Scientist: The target is an HTH XrE protein, possibly just one domain of it: MGLAKFRKDAGLTLHQLAAKSGVNYQKIWQIEHGVIKAENIALKTAKKLADALDCDPQDLLTPDNEE

The starting binder is a 126-residue nanobody: QVQLVETGGGLVQPGGSLRLSCTASGFTSYIYFERWVRQAPGKGLEWLSGILLRDGFPTYADSVKGRFTISRDNAKNTLYLQMNSLQPDDTAVYFCAALARVYDSSGGGYVIRDYWGQGTQVTVSS

Where does it sit?

Colleague: Numbering sequentially along each chain, the site includes target M1, K5, F6, D9 to L12, K20 and an acid-rich stretch from L53 to D59. All three binder CDR loops reach it. Every structure and binding effect here is computed, not measured in a laboratory.

Scientist: Does the R54K candidate bind more tightly than the starting design?

Colleague: No, it is predicted to bind about as tightly, so R54 stays. Both residues at this CDR2 position rest against target D54 and hydrogen-bond to it through their backbone, which may explain the tolerance.

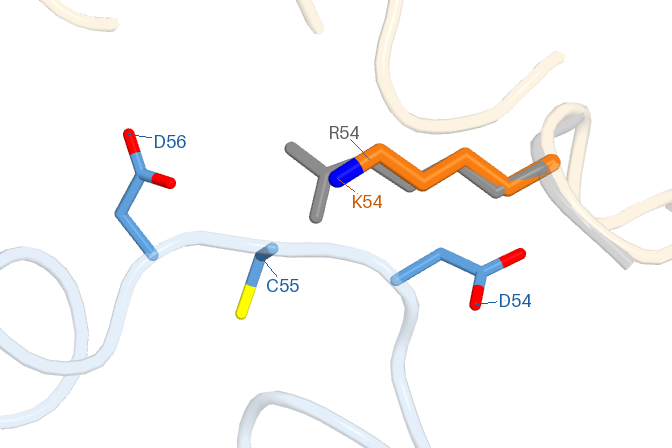
R54K beside target D54, C55 and D56, with the old side chain gray, the new one orange and target residues blue. Only one of the repeated predictions is pictured each time, with dashes for its possible hydrogen bonds; the text follows the consensus of the predictions, so the two can differ.

Scientist: What is the expected affinity change for D55E + R101H?

Colleague: A decrease. In the running best, binder D55 forms a salt bridge with target K20, and binder R101 with target D59. A shorter, mostly neutral histidine may lose the latter, but the candidate has no reliable pose to check.

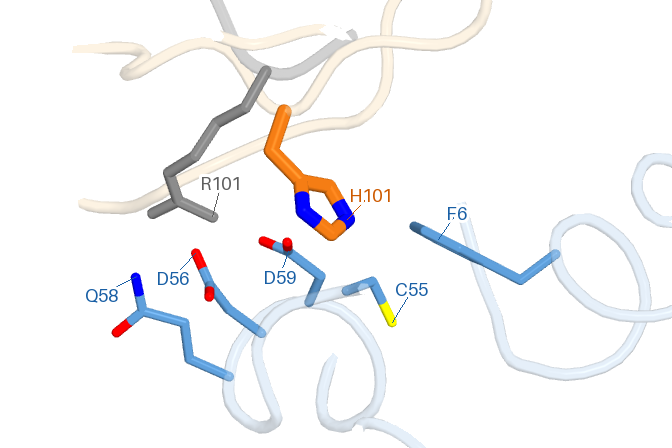
R101H overlaid on the earlier pose, near target D56, Q58 and D59.

Scientist: Would R54H + T59Q be a gain or a loss?

Colleague: A predicted loss. Binder R54 lies against target D54, while binder T59 hydrogen-bonds to the backbone of target A10 and touches G11. Glutamine may be too long there, but the placement is uncertain and either substitution could be responsible.

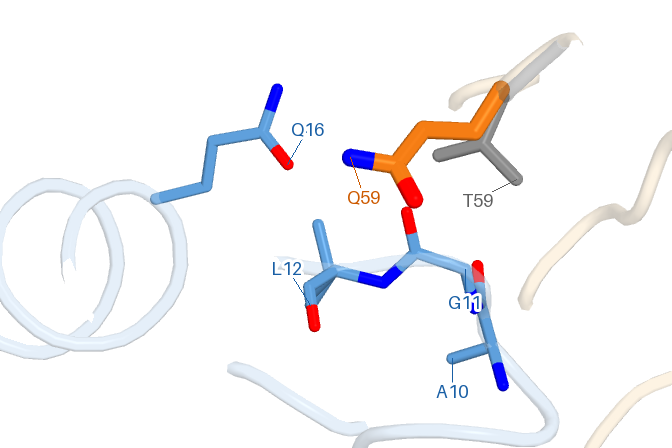
T59Q overlaid on the earlier pose, near target A10 and G11.

Scientist: How does G109R + I112V stack up against the running best?

Colleague: Ahead in predicted binding, so both CDR3 substitutions carry forward. Binder V112 touches target M1, F6 and D59 as isoleucine does, and neither residue at 109 holds a steady contact. Binder R101 gains a hydrogen bond to target Q58, and binder Y32 shifts its bond with target D56 to that residue's backbone. Neither substitution can take sole credit.

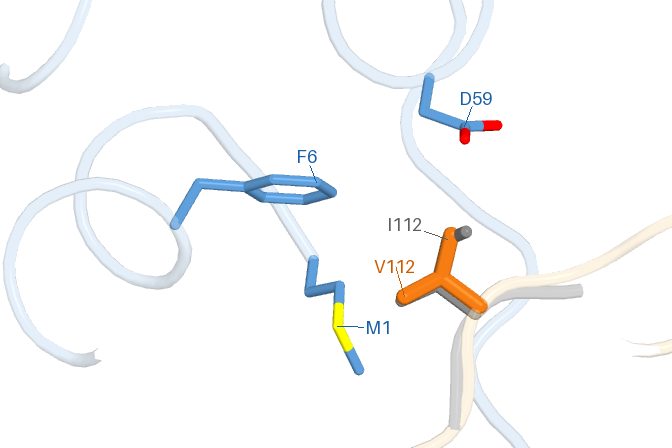
I112V beside target M1, F6 and D59.

Scientist: I'm worried Y30S + P58T might wreck binding. Should I be?

Colleague: No, it is expected to enhance binding, and both join the running best. Neither position 30 in CDR1 nor 58 in CDR2 steadily touches the target before or after, so the contacts don't explain the gain.

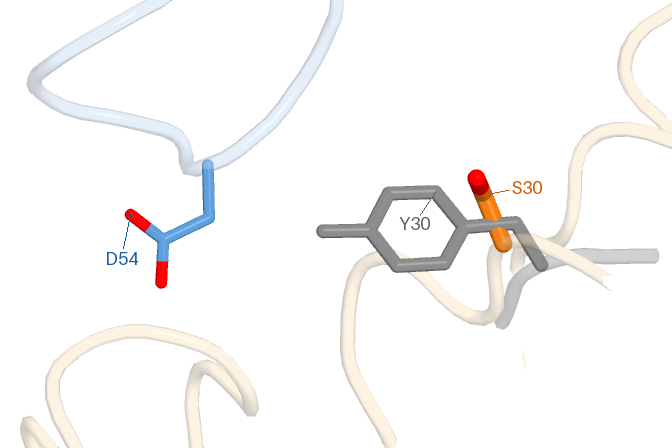
Y30S shown with target D54.

Scientist: Does binding rise after R109S + V112I?

Colleague: No, it is predicted to fall. In the running best, binder R109 now forms salt bridges with target D64 and E66, which serine cannot make. Binder positions 112 and 99 also lose contact with target M1. Either loss could matter.

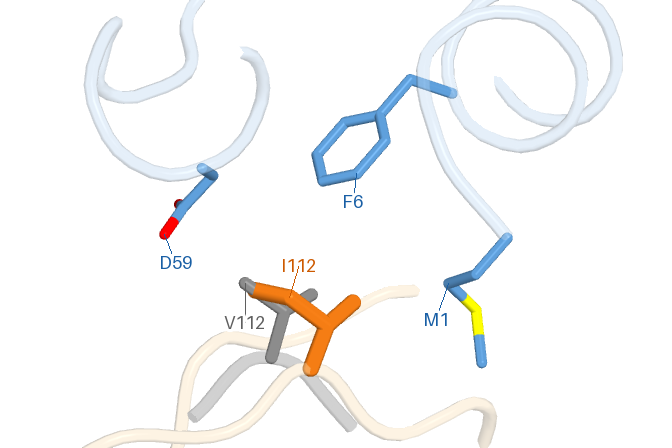
V112I beside target M1, F6 and D59.

Scientist: Does F33Y bind more tightly than the running best?

Colleague: No, far less tightly in the prediction. Binder F33 in CDR1 presses against target F6, D9 and A10. There may be no room for tyrosine's extra hydroxyl, though the candidate lacks a dependable pose.

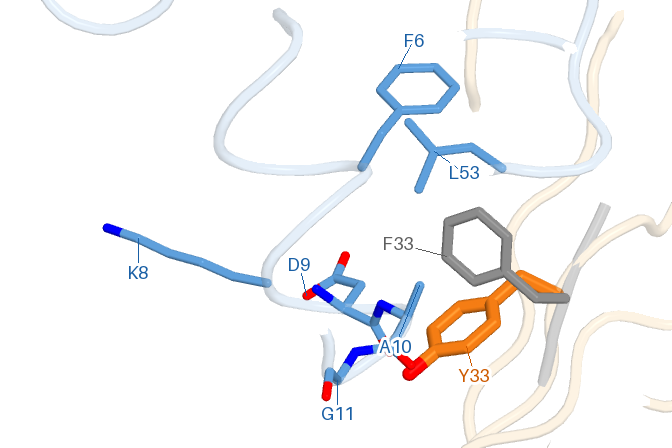
F33Y overlaid on the earlier pose, near target F6, D9 and A10.

Scientist: What affinity change is expected for V112W?

Colleague: A large predicted decrease. Binder V112 nestles against target M1, F6 and D59. The candidate cannot be placed with confidence, but tryptophan's double ring plausibly overfills a space that suits valine.

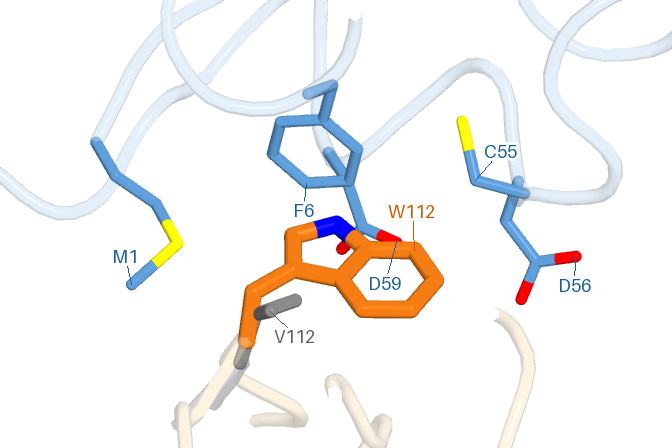
V112W overlaid on the earlier pose, near target M1, F6 and D59.

Scientist: Would R54Q + V112F be a gain or a loss?

Colleague: A large computed loss, with no trustworthy pose. It alters both the binder's arginine beside target D54 and its valine beside target F6. Another aromatic at 112 fits the crowding idea, although R54Q may contribute.

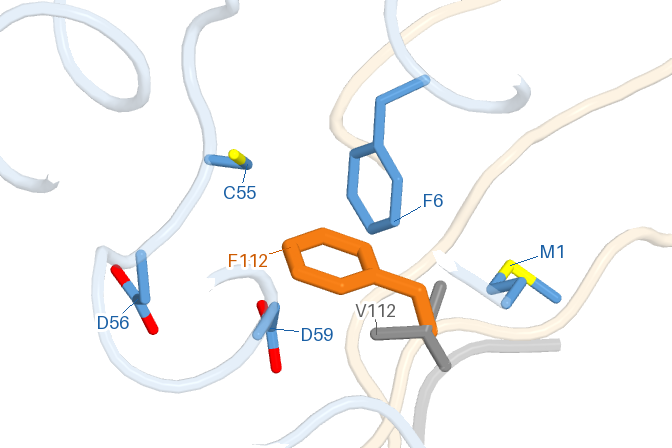
V112F overlaid on the earlier pose, near target M1, F6 and D59.

Scientist: How does T59N + R109N compare with the running best?

Colleague: Behind it on modelled binding. Binder N59 trades threonine's hydrogen bond to the target A10 backbone for bonds to the target's G11 backbone and Q16. Binder N109 loses the salt bridges to target D64 and E66. The new bonds apparently don't repay what is given up.

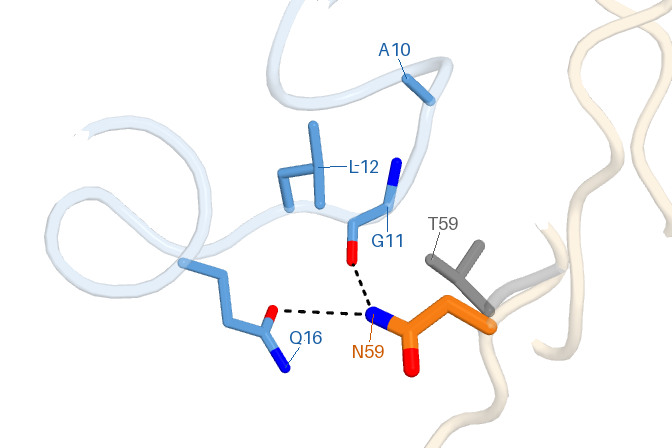
T59N beside target A10, G11 and Q16.

Scientist: Should I worry that F33S might hurt binding?

Colleague: No, predicted binding improves greatly, and this becomes the running best. Binder S33 gives up the ring's contacts with target F6, D9 and A10 and makes no lasting ones itself, while binder T59 gains contact with target A10. Removing bulk may let the surfaces settle together, which also fits the tyrosine result.

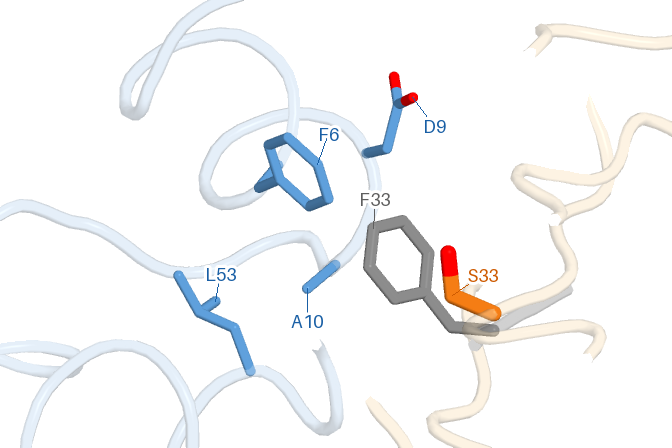
F33S beside target F6, D9, A10 and L53.

Scientist: Tell me whether binding rises after L52M.

Colleague: No, computed binding falls sharply. Binder L52 in CDR2 touches target A10, L53 and D54. Methionine keeps these and adds target L12, so the contacts alone don't explain it. Perhaps branched leucine fits better than a longer, more flexible chain.

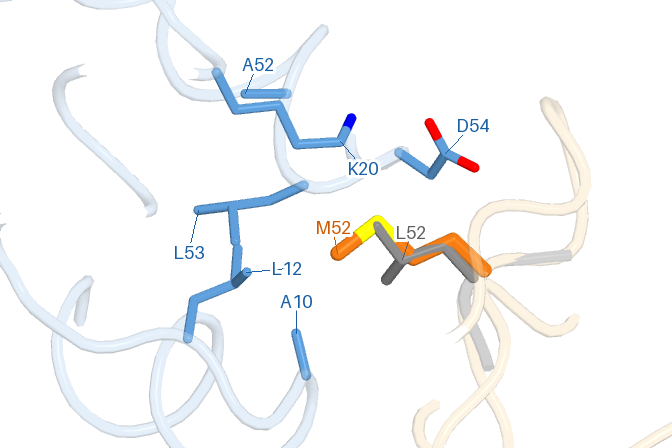
L52M beside target A10, L12, L53 and D54.

Scientist: Does D55S bind more tightly than the running best?

Colleague: Yes, it is predicted to, and it carries forward. Binder D55 pairs with target K20 but sits near the negative target D54. Serine gives up the salt bridge, removes the like-charge pairing and adds a hydrogen bond to D54 alongside the existing backbone one, apparently a good trade. Binder R54 also gains packing and a hydrogen bond with target C55, while binder Y32 leaves target D54 and gains a bond to D56.

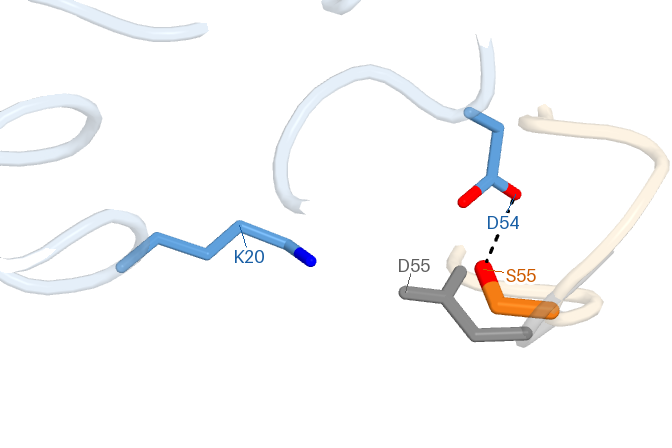
D55S beside target K20 and D54.

Scientist: What is the expected affinity change for S55E + G56L?

Colleague: A predicted decrease. Binder E55 restores the bridge to target K20, but replaces serine's side-chain bond to target D54 with a nearby like charge. Binder G56 only grazes D54, and leucine finds no steady partner. Repulsion is a plausible cause, though losing glycine's flexibility could also matter.

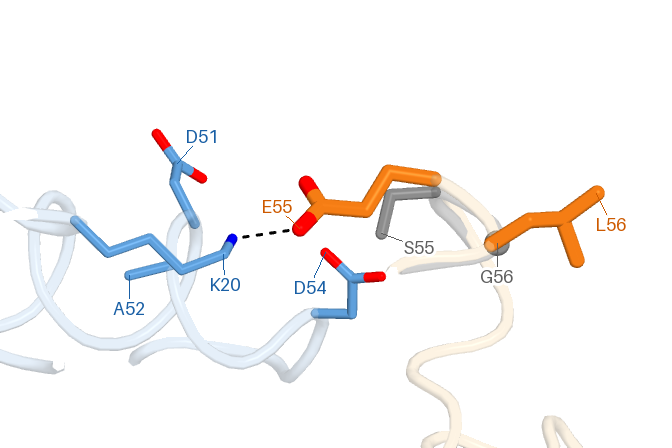
S55E + G56L shown with target K20 and D54.

Scientist: Is F57M + R113P a gain or a loss?

Colleague: A large predicted loss. Binder F57 rests on target L12 and K20, and methionine keeps only K20. Proline loses binder R113's faint touch on target M1 and may distort CDR3, since binder V112 loses packing with target D59, and binder D114 with target K5. Binder Y32 also drops a hydrogen bond to target D56. The blame can't be divided.

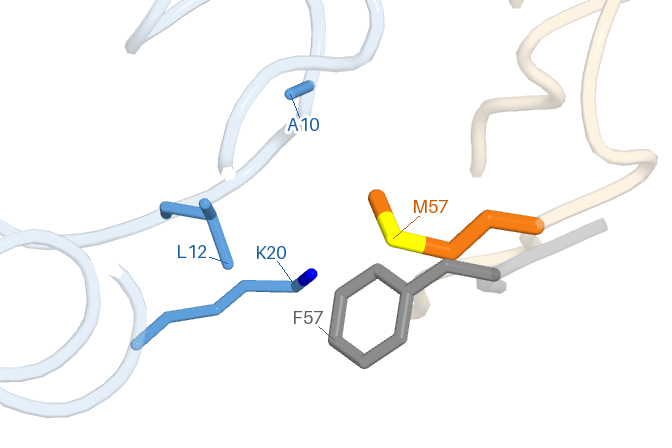
F57M beside target A10, L12 and K20.

Scientist: How does R35I + L52T stack up?

Colleague: Far behind the running best in predicted binding, with no reliable placement. Binder R35 forms a salt bridge with target D9, which isoleucine cannot do. Binder L52 lies against target L53 and D54, which the smaller, polar threonine may cover poorly.

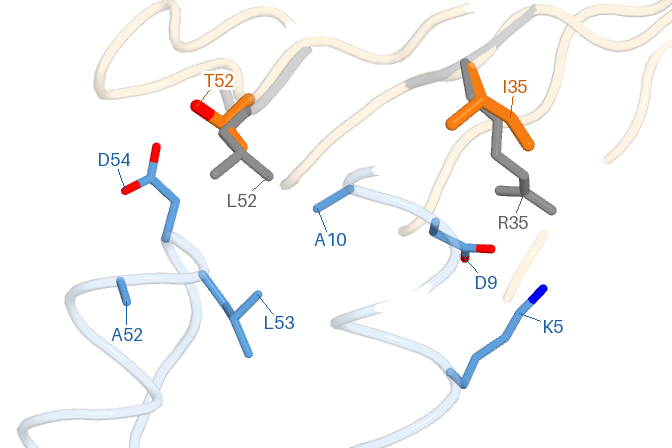
R35I + L52T overlaid on the earlier pose, near target D9, L53 and D54.

Scientist: I'm worried S33T + S55D might damage binding. Should I be?

Colleague: Yes, binding is predicted to worsen. Binder T33 just brushes target D9 and L53. Binder D55 regains target K20 but again faces the negative target D54, and binder R54 loses packing with target C55 and its current salt bridge to D56. Both bulk and charge may contribute.

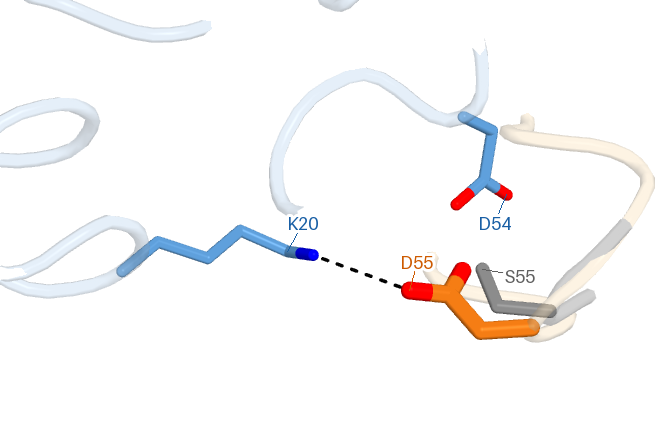
S55D beside target K20 and D54.

Scientist: Does binding rise after S55N?

Colleague: No, modelled binding falls. Asparagine keeps the backbone hydrogen bond to target D54 but lacks serine's side-chain bond, and binder R54 loses its bridge to target D56. Being neutral seems insufficient to match serine's small hydroxyl.

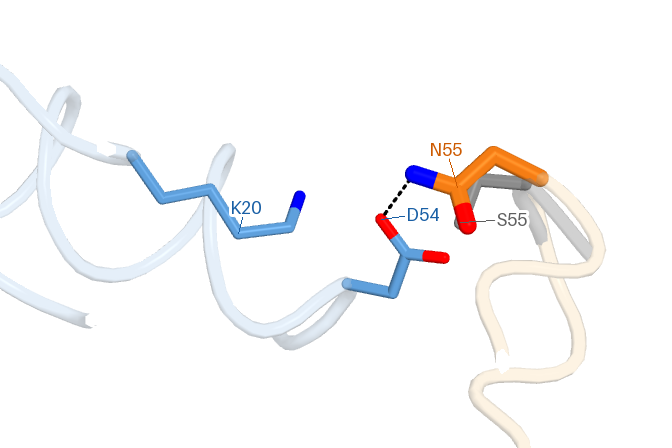
S55N beside target K20 and D54.

Scientist: Does L52F + V112W bind more tightly than the running best?

Colleague: No, it is predicted to bind far less tightly, and its pose is uncertain. Large rings replace the binder's leucine beside target L53 and its valine beside target F6. V112W alone already fares badly, so the effect of L52F is unclear.

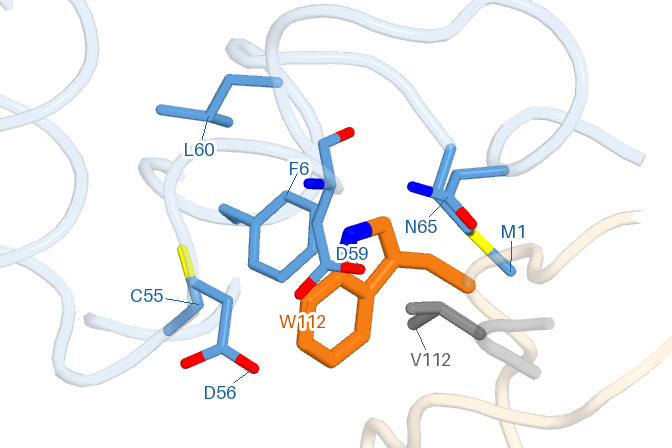
V112W overlaid on the earlier pose, near target M1, F6 and D59.

Scientist: Which candidate is best overall?

Colleague: The one carrying Y30S + F33S + D55S + P58T + G109R + I112V. It has a confidently modelled interface and is predicted to bind far better than the start: QVQLVETGGGLVQPGGSLRLSCTASGFTSSIYSERWVRQAPGKGLEWLSGILLRSGFTTYADSVKGRFTISRDNAKNTLYLQMNSLQPDDTAVYFCAALARVYDSSGGRYVVRDYWGQGTQVTVSS

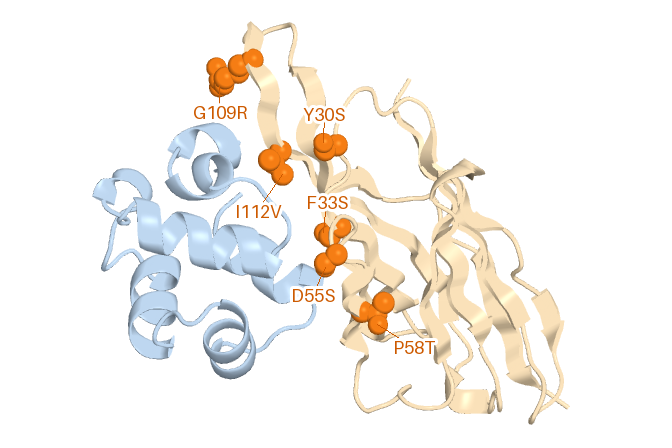
The final complex, with the target pale blue, the binder pale orange and side chains that differ from the start as orange spheres.

Scientist: So what does this target want from a binder?

Colleague: The predictions favor closely fitted nonpolar side chains: binder L99 and V112 against target M1 and F6, binder L52 against target L53, and binder F57 against target L12 and K20. Binder Y32 adds a ring against target F6 and hydrogen bonds to D56 and D59.

Around these, binder R35, R54 and R101 pair with target D9, D56 and D59 respectively, and binder D114 with target K5. Binder W47 and T59 hydrogen-bond to the target's backbone. Binder R109 reaches target acids in some models, though not in the final interface.

The predictions also favor serine at binder 33, seemingly for its small size, and at 55, where it bonds to target D54. They argue against aromatics at binder 33 or 112, methionine at 52, and an acid at 55, even one that gains a salt bridge.